The target was a MoaD/ThiS family protein from Planctomycetota.

Target sequence: MSIRVEFYGIPRSHAGVEFTTIEFEQDGILLGDVLSNLSQRFPNLAECIEADRLKPEYRASVDGDRFVSGRDEMLSAGSSLLIMSADAGG

Starting antibody Fv, numbered sequentially along each chain: VH: QVQLVQSGAEVKKPGASVKVSCKGSGYNFAVSVVHWVRQAPGQRLEWIGEILPFGGYTKYNQKFKGRVTLTVDISASTAYMELSSLRSEDTAVYYCARLKRSRSPSSRKDIWGQGTLVTVSS VL: DVVMTQSPLSLPVTPGEPASISCRSSQSLDDDDGYVLLNWYLQKPGQSPQLLIYGVSNRYSGVPDRFSGSGSGTDFTLKISRVEAEDVGVYYCMQNTFYAVTFGQGTKVEIK

The two are predicted to dock like this:
Amino acid sequence: MSIRVEFYGIPRSHAGVEFTTIEFEQDGILLGDVLSNLSQRFPNLAECIEADRLKPEYRASVDGDRFVSGRDEMLSAGSSLLIMSADAGG
Amino acid sequence: QVQLVQSGAEVKKPGASVKVSCKGSGYNFAVSVVHWVRQAPGQRLEWIGEILPFGGYTKYNQKFKGRVTLTVDISASTAYMELSSLRSEDTAVYYCARLKRSRSPSSRKDIWGQGTLVTVSS
Amino acid sequence: DVVMTQSPLSLPVTPGEPASISCRSSQSLDDDDGYVLLNWYLQKPGQSPQLLIYGVSNRYSGVPDRFSGSGSGTDFTLKISRVEAEDVGVYYCMQNTFYAVTFGQGTKVEIK
């Protein structure tokens, strides 16, 4: 089982890649666990992620359908998670 | 219901610019990447680029680098594609689309606009 | 850019018979963990493209089960087990694993 994570803005600069994938054994994975995995794999994402939560300057969305923010948000296997800077124009 | 509605057909002379609009409804416009794809008569589908409305992040097909600009107006739920320095080879139907970017069955909508014919003739 | 190559480009079929369309990529579409974004579209005459198969093998909502997708790496296949008259049009594969997004040339399926 896996999800795809795509990075935009400052998160992309800190991750150094446009996307990555995360594998797991269950039908889903918690957003907090995804963020913890990313901060361990990409040390420079500490600018964007505090342990298992995004800092307030950043946003995440799932499958182009909705924003997500809570560490206990369940992401289904096969999902696409976008991590981005909050409105750069604003 | 989810829709993408595009502006009407355009006729342009070589060297002009065209700006096509694409209004989304029935979904959260800010979080959904808008793709632009064209199809010249009898030719394959050709990706032009994409824009993520939240943050205004763009990616472009290198073929169009320097001639295409993608923008959004989030408050109007509208994306725009502007193509400059038009040539006869740019005659095509231009589509905006929300392409399915996930393997999850819960991500339900792959939606295409109706297409906008742009004709470039002298 | 990842080049997508379809074969055949023209596929005349008799109704009720199977059809098979090949799509090959110039590089493997698997990322590190095998997350492949390979989709199949049908464009019927005068219409916008419509999604048939996403993520290699998953049928999109409302797509009949006579359509199936398979493949991995660089080689992908769309099969129609029994072609019907409503299946005519141009079929495209598309990859979105890597940027830029790229389409195959299209395969025109028509009744002979």

All structures and binding outcomes here were computed, and none was measured.

## Design 1: VH 28 and 54

With VH N28->W/F54->Q, predicted affinity fell sharply. VH F54 had rested against target R59, F67, M84 and A86. Glutamine hydrogen-bonded to target R59 and the A86 backbone, while VH W28 leaned on target R66 and F67. Polar bonds may have been a poor substitute for a ring on this partly hydrophobic patch, though neither mutation was tested alone.

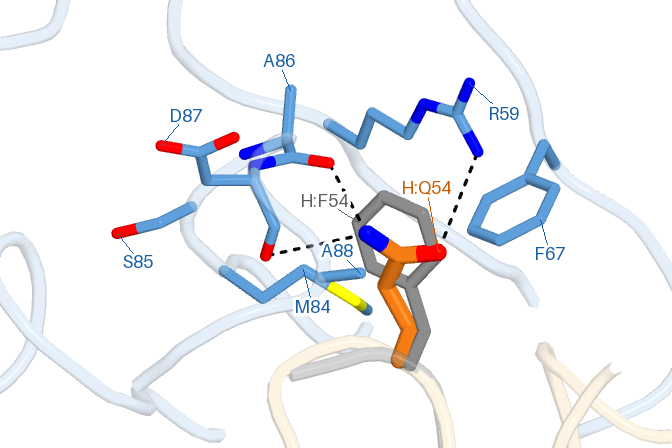
VH F54->Q, with the old side chain gray, the new one orange, and target residues including R59, F67 and M84 blue. In every panel, a dashed line is a polar contact in that particular model; some don't hold up in repeat predictions, and the text doesn't count them.

## Design 2: VH 34 and 55, VL 33

Variant VH V34->L/VH G55->A/VL D33->T was modelled as roughly equivalent to the starting Fv, which remained the working design. VH 34 made no lasting target contact either way, and VH A55 only grazed target S85 and A88. VL T33 removed a negative charge beside target E23 and hydrogen-bonded to target T21, without an evident net benefit.

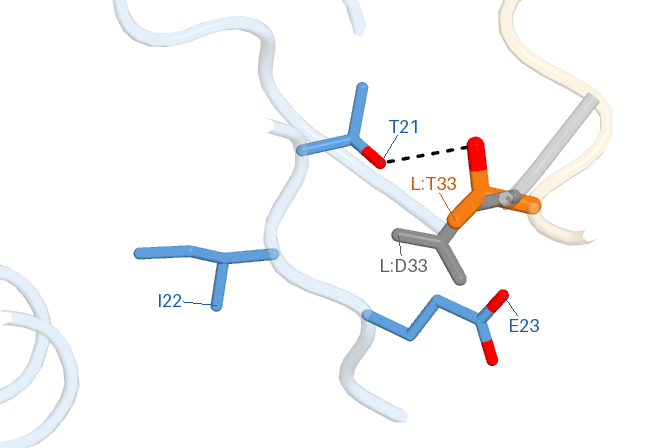
VL D33->T beside target T21 and E23.

## Design 3: VH 98, VL 35

What VH R98->Y/VL Y35->K did to predicted binding was weaken it. VH Y98 kept the hydrogen bond to the target G64 backbone but lost the salt bridge with target D65. VL Y35 had lain across target S2, I3, R4, T21 and G78, bonding to the backbone of G78 and S79. Lysine retained only T21 and paired with target E23, apparently too little compensation.

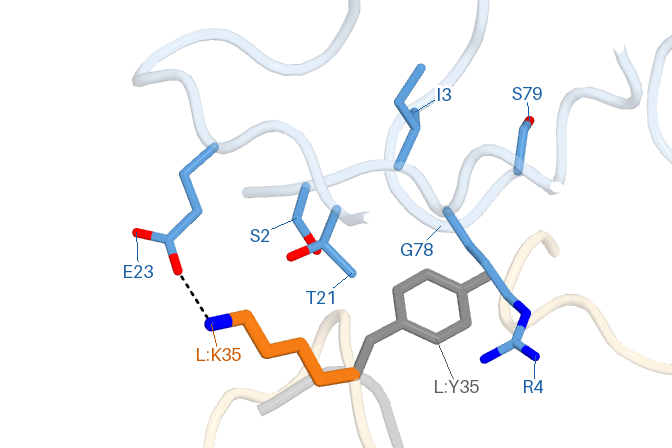
VL Y35->K among target R4, T21, E23 and G78.

## Design 4: VH 57, VL 33

When VH Y57->H/VL D33->N was applied, predicted binding went up, and this became the working design. VH H57 kept tyrosine's contacts with target Y8 and G9, added S85 and A88, and hydrogen-bonded to the S85 backbone. Nearby, VH G55 gained a backbone bond with target A88, and VH E50 bonded to target Y8. VL N33 lost steady contact but removed the like charge near target E23. Better loop fit and less repulsion could both have helped.

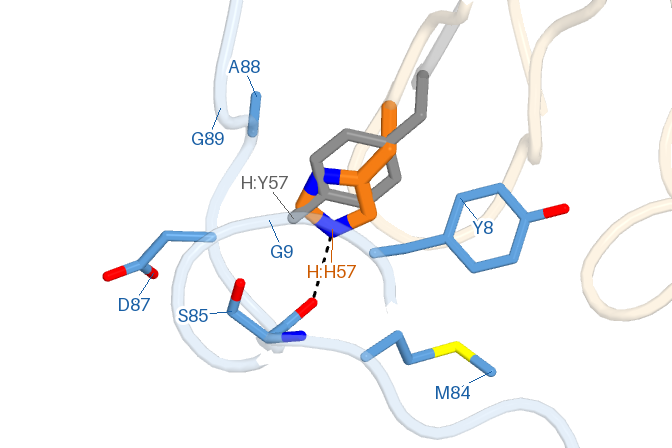
VH Y57->H with target Y8, G9, S85 and A88.

## Design 5: VH 50, 55 and 101

Once the binder carried VH E50->T/G55->L/R101->K, its computed affinity dropped steeply. VH T50 lost the hydrogen bond to target Y8. VH L55 pressed against target S85 and gave up glycine's backbone bond with target A88, while VH H57 lost its bond to the S85 backbone. VH K101 reproduced arginine's contacts, including the salt bridge to target E6, so the CDR-H2 mutations seemed likelier causes.

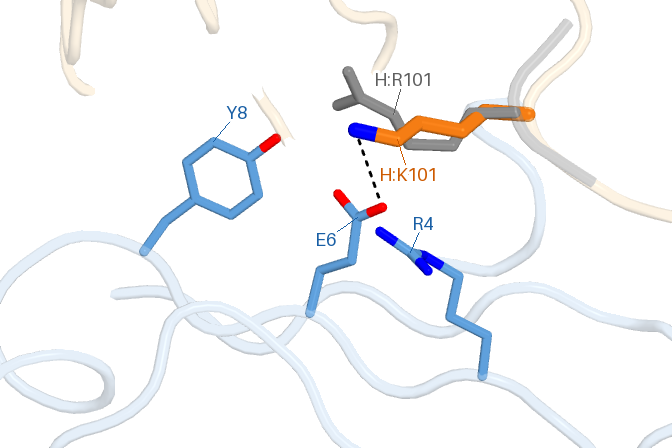
VH R101->K near target R4, E6 and Y8.

## Design 6: VH 30, 31 and 103

Variant VH A30->E/V31->A/R103->L behaved as an improved binder in the predictions and was carried forward. VH E30 reached target F67, where alanine had made no steady contact. VH A31 let go of target D65, kept R66 and F67, and bonded through its backbone to target S61, perhaps because a smaller side chain allowed a closer approach. VH L103 held target G78 just as arginine had, including the backbone hydrogen bond.

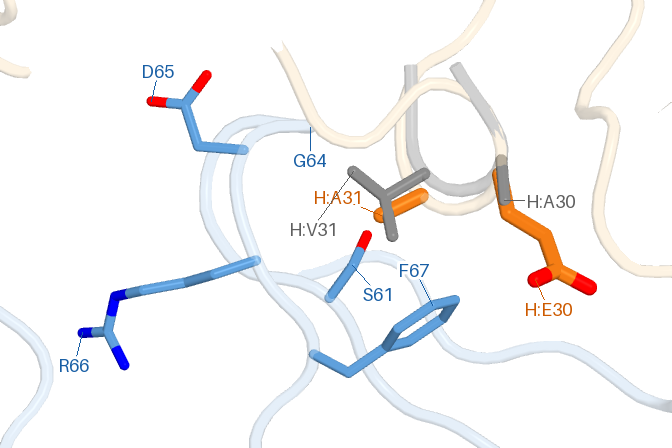
VH A30->E/V31->A beside target S61, R66 and F67.

## Design 7: VH 55 and 98, VL 32

The modelled effect of VH G55->D/VH R98->S/VL D32->L was to weaken binding. VH D55 hydrogen-bonded to the backbone of target G9 and S85, but VH H57 lost its own bond to S85. VH S98 gave up the salt bridge with target D65, although VH R108 picked one up. VL 32 hardly engaged the target in either form, which pointed toward the VH mutations.

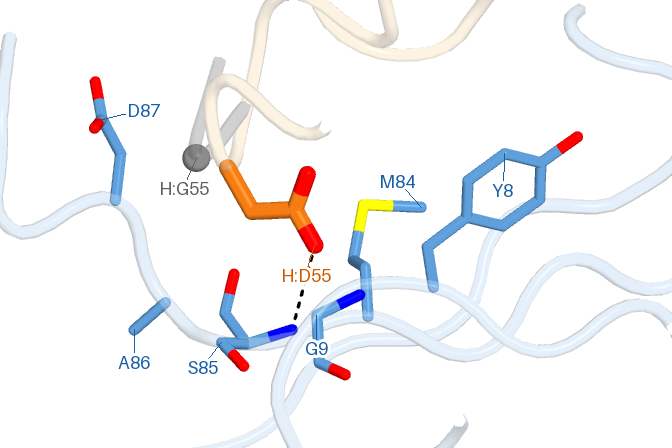
VH G55->D near target G9, M84 and S85.

## Design 8: VH 101 and 102

When VH R101->L/S102->H was introduced, predicted binding stayed about flat, and the pair was not kept. VH L101 lost the salt bridge to target E6 but also removed a positive charge beside target R4, effects that may have cancelled. VH H102 lay against target D63 and S80 without serine's hydrogen bond to D63.

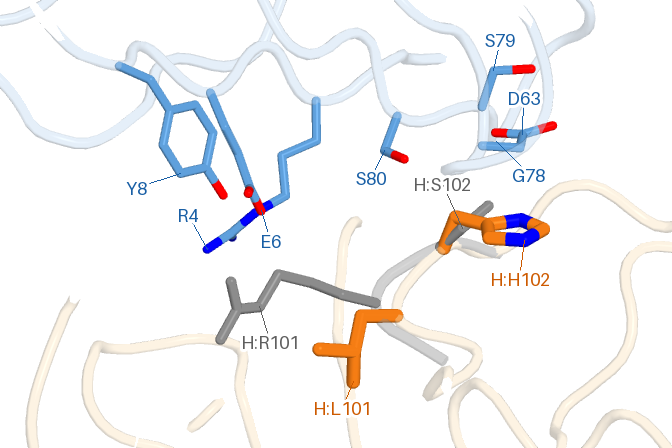
VH R101->L/S102->H with target R4, E6, D63 and S80.

## Design 9: VH 32, VL 35

With VH S32->E/VL Y35->N, expected affinity fell. VL N35 offered only a hydrogen bond to target S2 in place of tyrosine's broad packing and its bonds to target G78 and S79. VH E32 still touched target G64 but no longer bonded to its backbone, and the salt bridge from VH R98 to target D65 disappeared. Either mutation could have been costly.

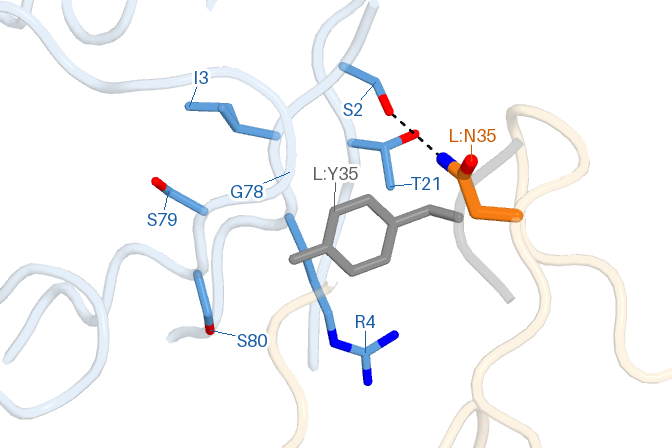
VL Y35->N among target S2, R4, G78 and S79.

## Design 10: VH 52 and 104

Variant VH L52->V/S104->N was predicted to be a stronger binder and became the working design. The shorter VH V52 kept target Y8 and M84 but released L82, which VH V33 now touched. VH E50 gained packing against target Y8, and VH H57 bonded to the target S85 side chain. VH N104 made the same backbone bond to target G78 as serine. The mutated residues' own contacts did not explain the gain, which may have come from neighbours settling.

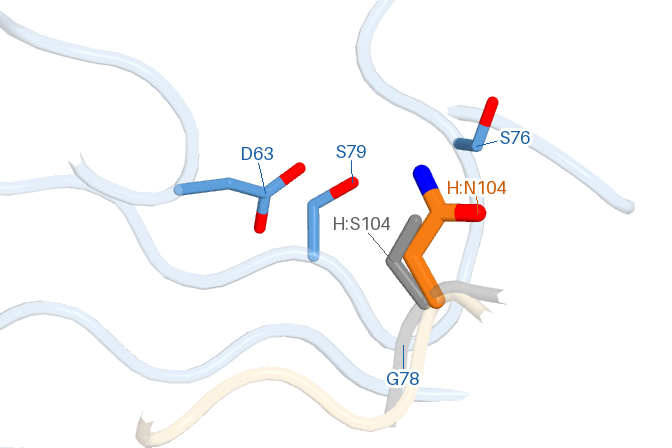
VH S104->N near target D63, S76 and G78.

## Design 11: VH 31, VL 97

What VH A31->H/VL T97->Y did to computed binding was reduce it. VH H31 gained packing and a hydrogen bond at target D65 but lost the backbone bond to target S61, consistent with a preference for a small residue here. VL Y97 kept its backbone bond to target R4 and added contact with target F19. Elsewhere, VH K59 lost a salt bridge to target E6.

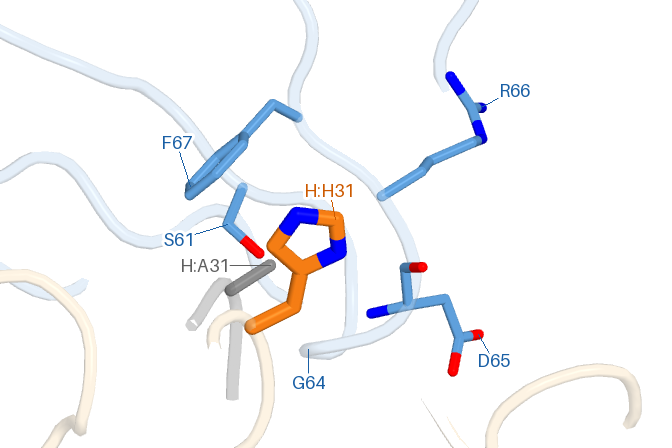
VH A31->H beside target S61, D65, R66 and F67.

## Design 12: VH 32, VL 37

When VH S32->Y/VL L37->Q was applied, modelled binding went down sharply. VH S32 had only brushed target G64, whereas tyrosine spread over target D63, G64 and L82, possibly displacing VH V33, which lost its L82 contact. VL Q37 gave up leucine's packing against target R4. Crowding at one site and lost nonpolar contact at the other were both plausible causes.

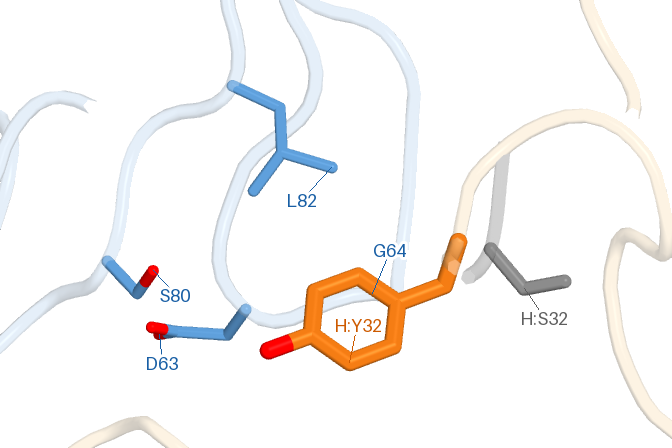
VH S32->Y with target D63, G64 and L82.

## Design 13: VH 57 and 104, VL 35

With the binder carrying VH H57->R/VH N104->D/VL Y35->R, predicted affinity fell a long way. VH R57 kept target Y8 and G9 but lost S85 and A88. VH D104 lost the backbone bond to target G78 and put a negative charge near target D63. VL R35 still met target R4 and bonded to G78, but lost I3 and S79. The damage was probably shared.

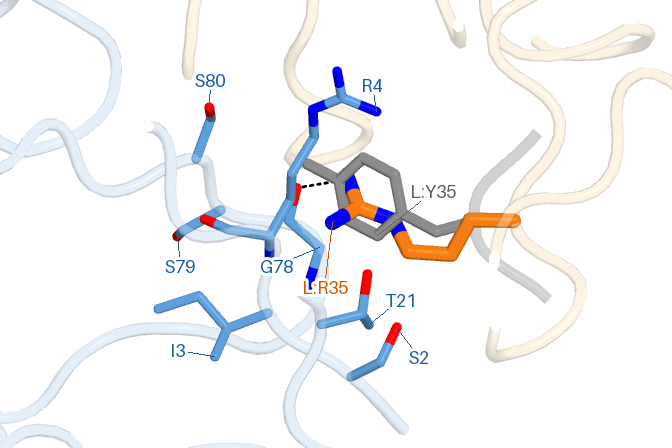
VL Y35->R among target I3, R4, G78 and S79.

## Design 14: VH 28 and 54

Variant VH N28->K/F54->E came out as a poorer binder in the predictions. VH K28 touched target F67. VH E54 formed a salt bridge with target R59 and bonded to the D87 backbone, but lost S85, while VH H57 lost target A88 and its bond to the S85 side chain. As in design 1, new polar bonds apparently could not replace the ring, though VH 28 changed both times.

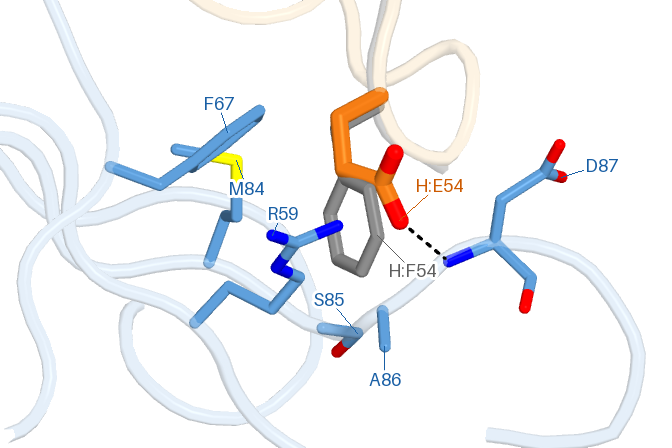
VH F54->E beside target R59, F67, M84 and D87.

## Design 15: VH 55 and 107

The predicted effect of VH G55->N/S107->A was weaker binding. VH A107 touched target D63 as serine had. VH N55 bonded to the backbone of target S85 and G89, but VH H57 lost its hydrogen bonds to target S85 and VH F54 lost contact with it. As in design 7, a larger residue at VH 55 seemed to gain contacts at its neighbours' expense.

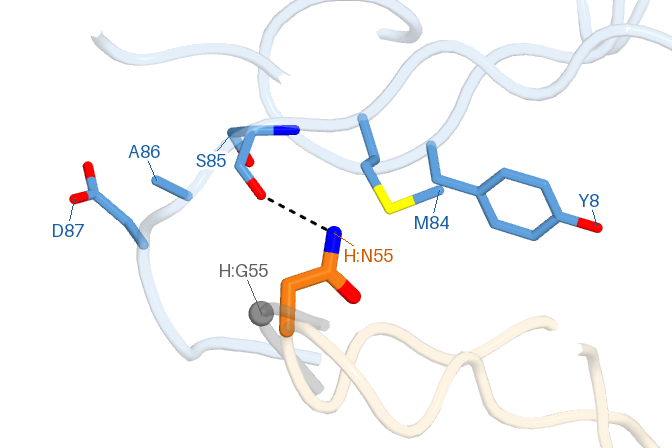
VH G55->N near target M84, S85 and A86.

## What the predictions favored

Design 10 was the overall best, with predicted binding far better than at the start. It carried VH A30->E/V31->A/L52->V/Y57->H/R103->L/S104->N and VL D33->N.

Final sequence: VH: QVQLVQSGAEVKKPGASVKVSCKGSGYNFEASVVHWVRQAPGQRLEWIGEIVPFGGHTKYNQKFKGRVTLTVDISASTAYMELSSLRSEDTAVYYCARLKRSLNPSSRKDIWGQGTLVTVSS VL: DVVMTQSPLSLPVTPGEPASISCRSSQSLDDDNGYVLLNWYLQKPGQSPQLLIYGVSNRYSGVPDRFSGSGSGTDFTLKISRVEAEDVGVYYCMQNTFYAVTFGQGTKVEIK

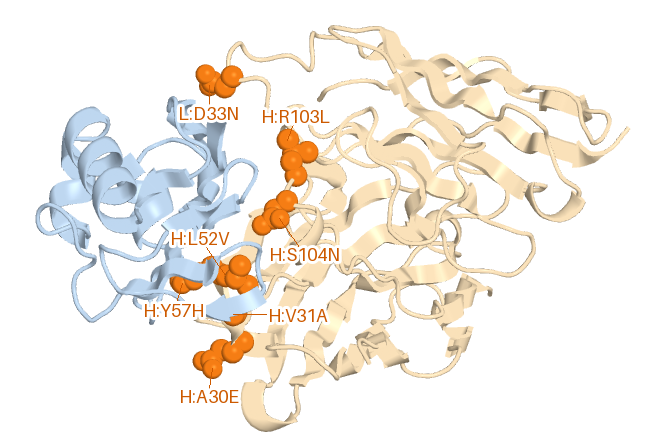
The final complex, with the target pale blue, the binder pale orange and side chains that differ from the start as orange spheres.

Mutations always came in groups, so preferences at single positions remained inferences. The predictions favored aromatic side chains at VH F54, against target R59, F67 and M84, and at VL Y35, spanning target R4 and the G78 and S79 backbone. Histidine suited VH 57, where it could both contact target Y8 and hydrogen-bond to S85. Compact residues suited VH 31, 32 and 55, and modest hydrophobic ones suited VH 52 and VL 37.

Charge preferences were local: arginine at VH 98 opposite target D65, and a neutral VL 33 near target E23. VH K59, never varied, paired with target E6 and E18, whereas the VH R101 salt bridge looked dispensable. VH 103 and 104 held target G78 through their backbones.

The predictions argued against trading the aromatic anchors for polar or charged side chains, enlarging VH 31 or 32, going beyond alanine at VH 55, or placing an acid at VH 104 beside target D63. New hydrogen bonds and salt bridges seldom paid off when they displaced existing packing or backbone bonds.